Designing an antibody Fv against an arginine-rich helical surface

Arginine poses a mixed chemical problem for a binder. Its charged tip can pair with carboxylates or donate hydrogen bonds, while its flat face and aliphatic stem can lie against nonpolar groups, and any partner that buries it must compensate for displaced water. The site considered here, on a nuclear transport factor 2 family protein from Actinomycetes, presented several arginines along a largely helical surface. All structures were computed, and each statement about binding is a prediction from a modeled interface rather than a measurement.

Target sequence: MADAYDVTHARVNRASVLAVFRAAYEAGDLAGLVRLLHPDAVYVTDGGGKVSAARKLIHGGERIAAVMVRTGRQWHPDRIDFAEVGGELALMFYREGRVYSVDTVQITDGLITAYRRVINPDKLVRV

Starting Fv: VH: EVQLQQSGAELVRAGSSVKMSCKASGYTFTNYNMNWVKQRPGQGLEWIGYINPAWDYAKYNEKFKGKTTLTVDKSSSTAYMQLRSLTSEDSAVYFCAREVFDDDEFTTDYWGQGTTLTVSS VL: DIQMTQTTSSLSASLGDRVTISCRASQDILDFLNWYQQKPDGTVSLLIYYASTLHSGVPSRFSGSGSGTDYSLTISNLEQEDIATYFCQQDLRDPWTFGGGTKLEIK

Residues are numbered sequentially along each chain, not by an antibody convention, and binder residues are marked VH or VL. In the starting model, VH N35, VH E99, VL D94 and VL W96 gathered around target R73, while VH F106, VL F32 and VL D91 met target R70. Each variant was made from, and compared with, the best design at that point, called the template.

1. Model output for VL D94W, in CDR-L3, indicated severely impaired binding to the target. The aspartate had formed a salt bridge with target R73, whereas the tryptophan variant could not be placed reliably on the target. Loss of the charge pair, the bulk of the indole, or both may have been responsible. The starting design remained the template.

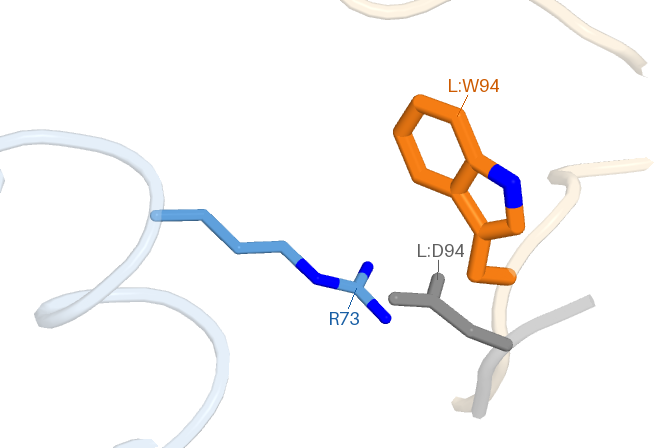
VL D94W beside target R73, with the old side chain in gray, the new one in orange and the target residue in blue. Each close-up shows one of several predicted models, with close polar atoms joined by dashes; the description keeps to bonds found in a majority of the models.

2. With VL D91R in place in CDR-L3, the binder was predicted to underperform the template by a wide margin. The aspartate had engaged target R70 through both a salt bridge and a backbone hydrogen bond. No trustworthy pose emerged with arginine, plausibly because a long, positive side chain now faced another. The change was discarded.

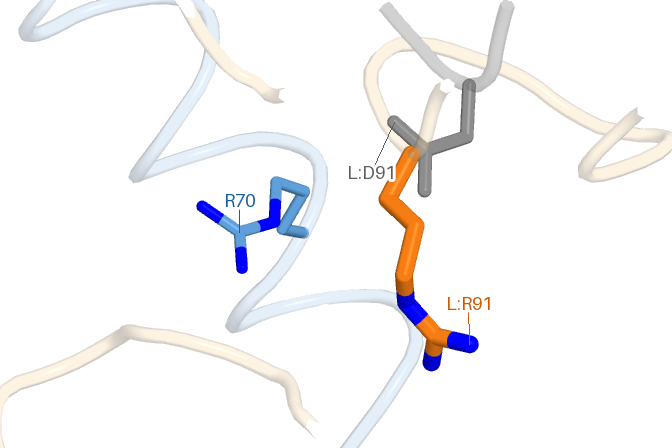
VL D91R beside target R70.

3. The binder with VL W96Q, also in CDR-L3, was predicted to roughly match the template. Tryptophan had rested against target R73, which glutamine only grazed, and VL D28 now lay near the like charge of target E62. The indole packing therefore seemed dispensable, perhaps because this arginine had other partners. The change was not kept.

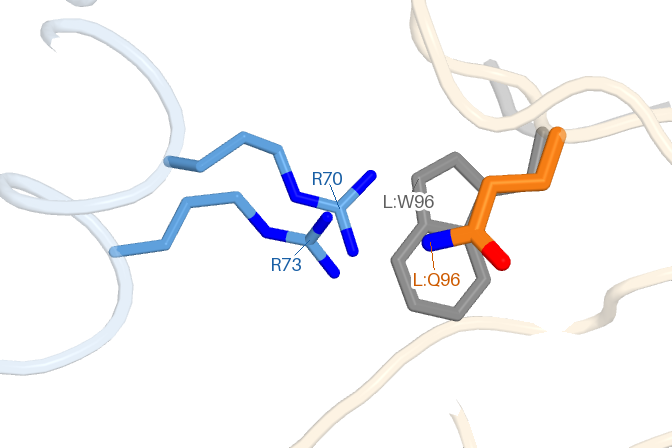
VL W96Q with target R70 and R73.

4. In our computational screen, VH T107I was predicted to leave binding essentially unchanged. Neither threonine nor isoleucine at this CDR-H3 position made a persistent contact with the target, so the added hydrophobic surface presumably had nothing there to cover. The template retained threonine.

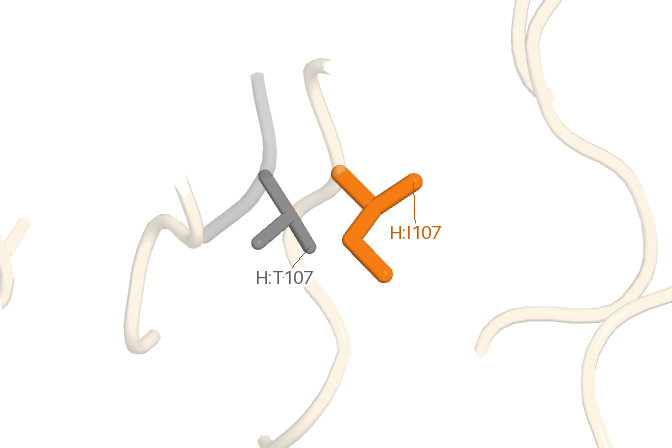
VH T107I, with no target residue close enough to be drawn.

5. The VL D91T form of the binder was predicted to grip the target more tightly. Threonine gave up the salt bridge to target R70 but kept the backbone hydrogen bond. The pose shifted, adding a hydrogen bond from VH N52 to target H76, a backbone hydrogen bond from VH D104 to target R70, and packing of VH F106 against target R73. Read alongside variant 2, this suggested that a small, neutral side chain allowed a better overall fit here than either charged residue. This variant became the template.

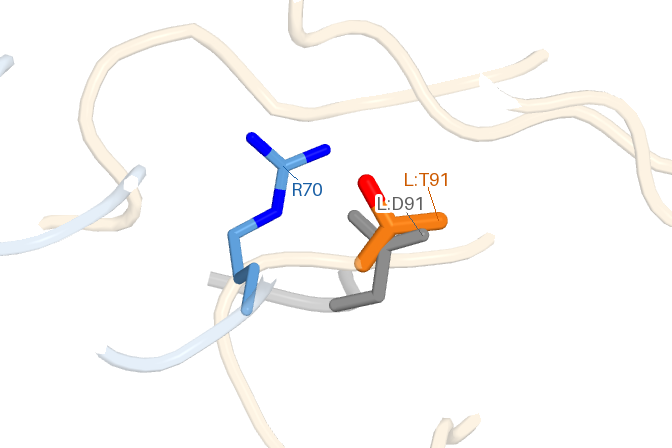
VL D91T beside target R70.

6. Introducing VH F106I into CDR-H3 gave no appreciable shift in predicted binding. Phenylalanine had lain against target R70 and R73, while isoleucine reached only the former. VH F101 gained packing with target R70, and VH D104 lost its backbone hydrogen bond to that residue. These differences may have offset one another, and the template stayed as it was.

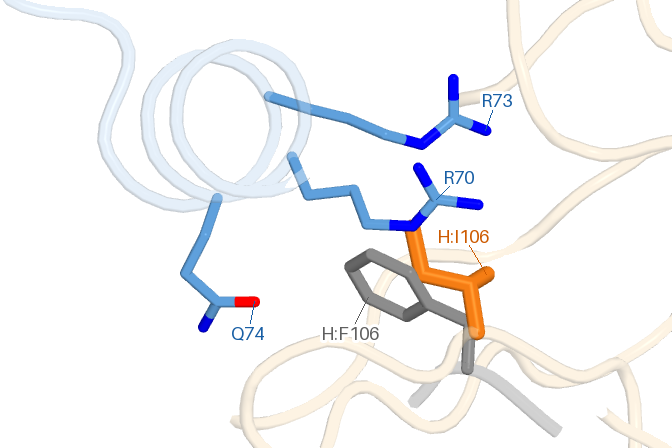
VH F106I with target R70, R73 and Q74.

7. Model output for VL F32D, in CDR-L1, showed greatly impaired binding. The phenyl ring had covered target R63, A66 and R70, and the aspartate variant had no well-defined pose. Although a carboxylate might seem suited to neighboring arginines, this patch apparently favored a broad surface that could lie across them and the alanine. The change was set aside.

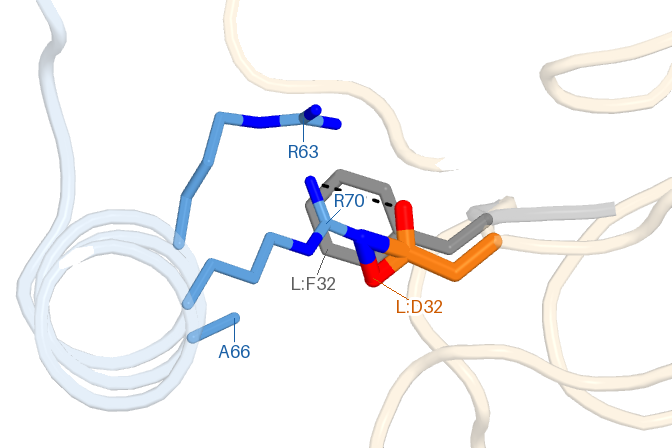
VL F32D with target R63, A66 and R70.

8. With VL F32M in CDR-L1 and VL L92R in CDR-L3, the binder was predicted to fall far short of the template. Both original residues had touched target A66, with the ring also spanning target R63 and R70. The new complex was too uncertain for contacts to be assigned. Losing the ring and adding positive charge near arginines were both plausible causes, but their effects could not be separated. Neither change was kept.

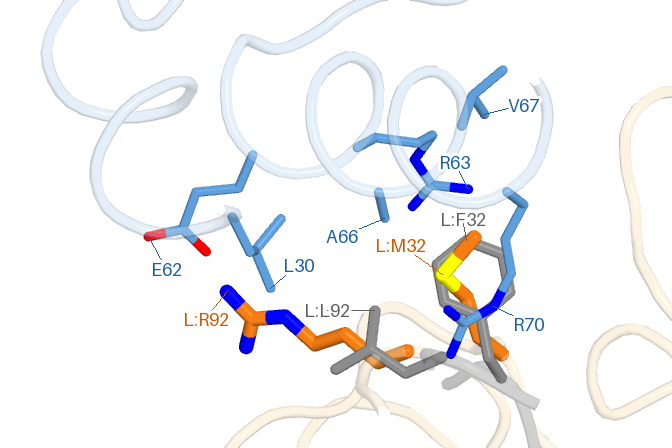
VL F32M and VL L92R with target L30, E62, R63, A66, V67 and R70.

9. The binder with VH E105W in CDR-H3 and VL T91E in CDR-L3 was predicted to underperform the template. The VH change traded a salt bridge with target R63 for packing against target V67, and the VL change replaced the backbone hydrogen bond to target R70 with a salt bridge. VH D104 also lost its packing with target V67 and its backbone hydrogen bond to target R70. The result was consistent with a preference for neutral threonine at VL 91, although neither change could be blamed alone. Both were dropped.

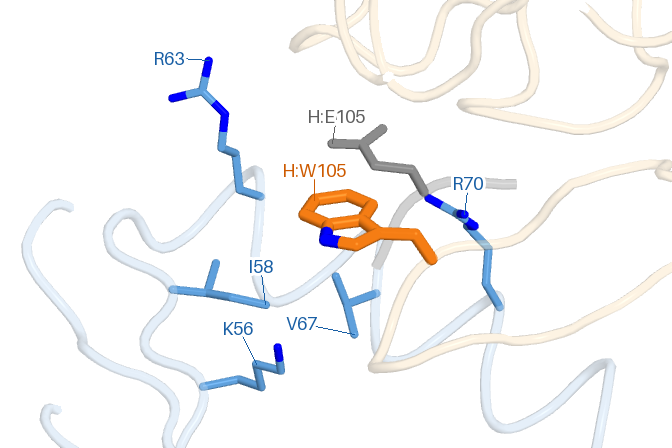
VH E105W with target K56, I58, R63, V67 and R70.

10. In our computational screen, VH F106I combined with VL F32Y was predicted to strengthen binding. Tyrosine preserved the ring contacts with target R63, A66 and R70 and added a hydrogen bond to target R63. Isoleucine again touched only target R70, joined by VH F101, while VH Y50 and VH N52 lost their contacts with target H76. Because VH F106I alone had been neutral on the same template, the gain probably came from the tyrosine, alone or in concert with isoleucine. Both changes entered the template.

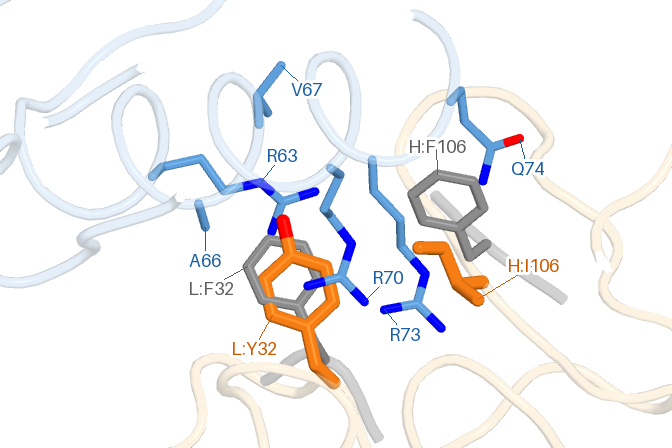
VL F32Y and VH F106I with target R63, A66, V67, R70, R73 and Q74.

11. The VH E99F form of the binder was predicted to grip the target far less tightly. This CDR-H3 glutamate had lain along target R73, formed a salt bridge with it, and hydrogen bonded to target Q74. Phenylalanine could supply neither polar interaction, which probably explained why no dependable pose was found. Glutamate was retained.

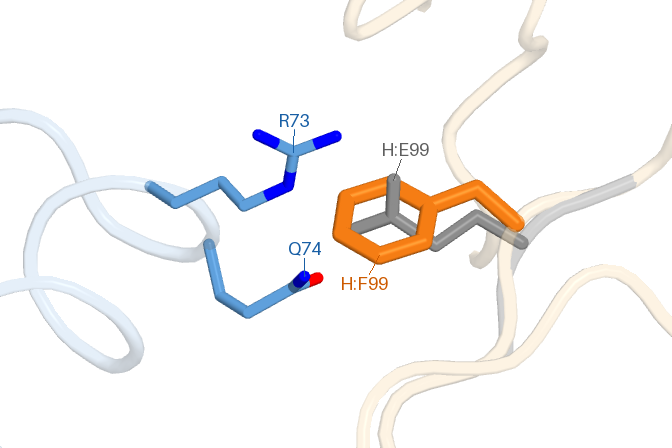
VH E99F with target R73 and Q74, the variant laid onto the template's pose.

12. Introducing VL L92D produced a steep decline in predicted binding. Leucine had made a nonpolar contact with target L30, whereas aspartate formed a salt bridge and a backbone hydrogen bond with target R70. In the shifted pose, VH D104 exchanged its salt bridge with target R63 for bridges with target K56 and R70. VL L30 lost its packing with target E62, and VL Y32 its hydrogen bond to target R63. The new charge pairs apparently did not repay the disrupted VL contacts, and the change was rejected.

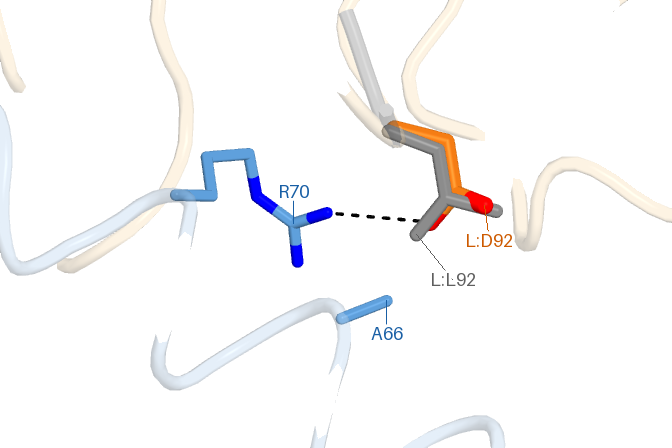
VL L92D with target A66 and R70, the template laid onto the variant's pose.

13. Model output for VL L30F, in CDR-L1, indicated impaired binding. Leucine had rested against target E62, but phenylalanine found no lasting contact. Packing was also lost between VL Y32 and target A66 and between VL Y50 and target R63, although VL L92 now reached target A66. The larger ring may have fitted poorly and unsettled its neighbors, and leucine was kept.

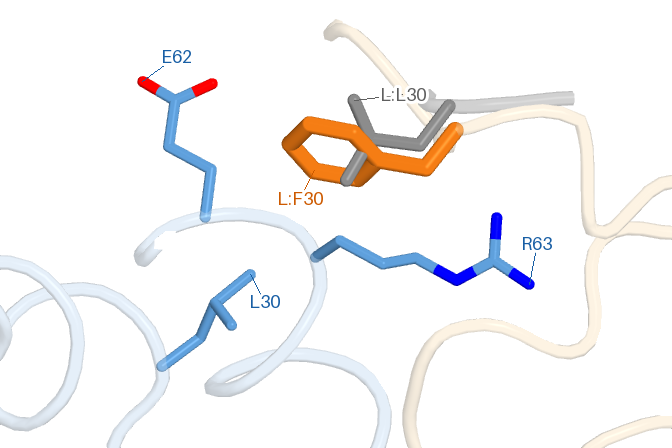
VL L30F with target L30, E62 and R63.

14. With VH D104Y in place in CDR-H3, the binder was predicted to outperform the template. Tyrosine surrendered the salt bridge to target R63 but preserved the packing with target V67 and the backbone hydrogen bond to target R70. It also lay against target K56 and T71 and hydrogen bonded to target T45. Elsewhere, new hydrogen bonds joined VH N33 to target R126 and VH W55 to target E96. A large ring with a polar tip seemed to suit this mixed surface better than a short acid, and the change was adopted.

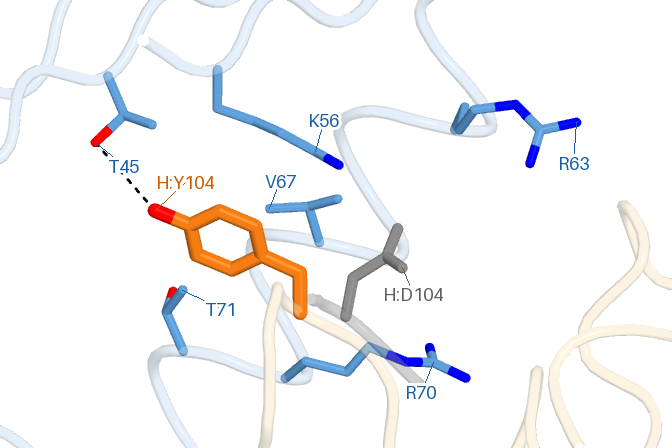
VH D104Y with target T45, K56, R63, V67, R70 and T71.

Variant 14 was the best design overall, carrying VH D104Y, VH F106I, VL F32Y and VL D91T. Its interface was modeled with confidence, and it was predicted to bind far better than the starting Fv.

Final Fv: VH: EVQLQQSGAELVRAGSSVKMSCKASGYTFTNYNMNWVKQRPGQGLEWIGYINPAWDYAKYNEKFKGKTTLTVDKSSSTAYMQLRSLTSEDSAVYFCAREVFDDYEITTDYWGQGTTLTVSS VL: DIQMTQTTSSLSASLGDRVTISCRASQDILDYLNWYQQKPDGTVSLLIYYASTLHSGVPSRFSGSGSGTDYSLTISNLEQEDIATYFCQQTLRDPWTFGGGTKLEIK

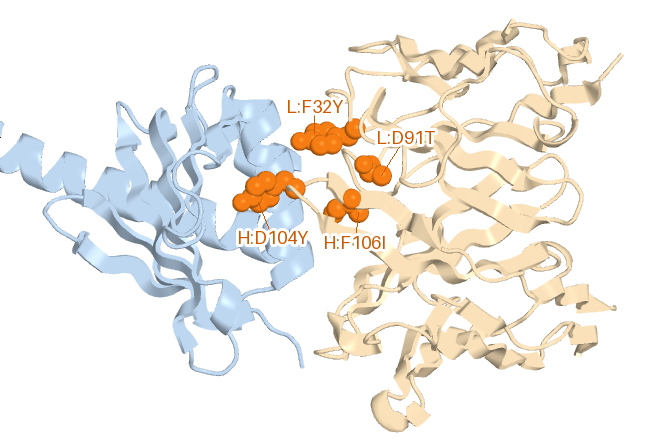
The whole final complex, with the target in pale blue, the binder in pale orange and the side chains that differ from the start as orange spheres.

Taken together, the predictions favored different partners for different arginines. Target R73 called for carboxylates at VH 99 and VL 94, where aromatic replacements were very costly. Around target R63 and R70, the models preferred small, neutral threonine at VL 91 and tyrosines at VL 32 and VH 104, with either phenylalanine or isoleucine at VH 106. At VL 32, ring packing appeared the more durable feature, since the hydrogen bond to target R63 was absent from the final model. Leucine was favored over phenylalanine at VL 30 and over aspartate at VL 92. The predictions argued against placing arginine at VL 91, removing the ring at VL 32, or sacrificing packing to add an acid merely because a target arginine lay nearby.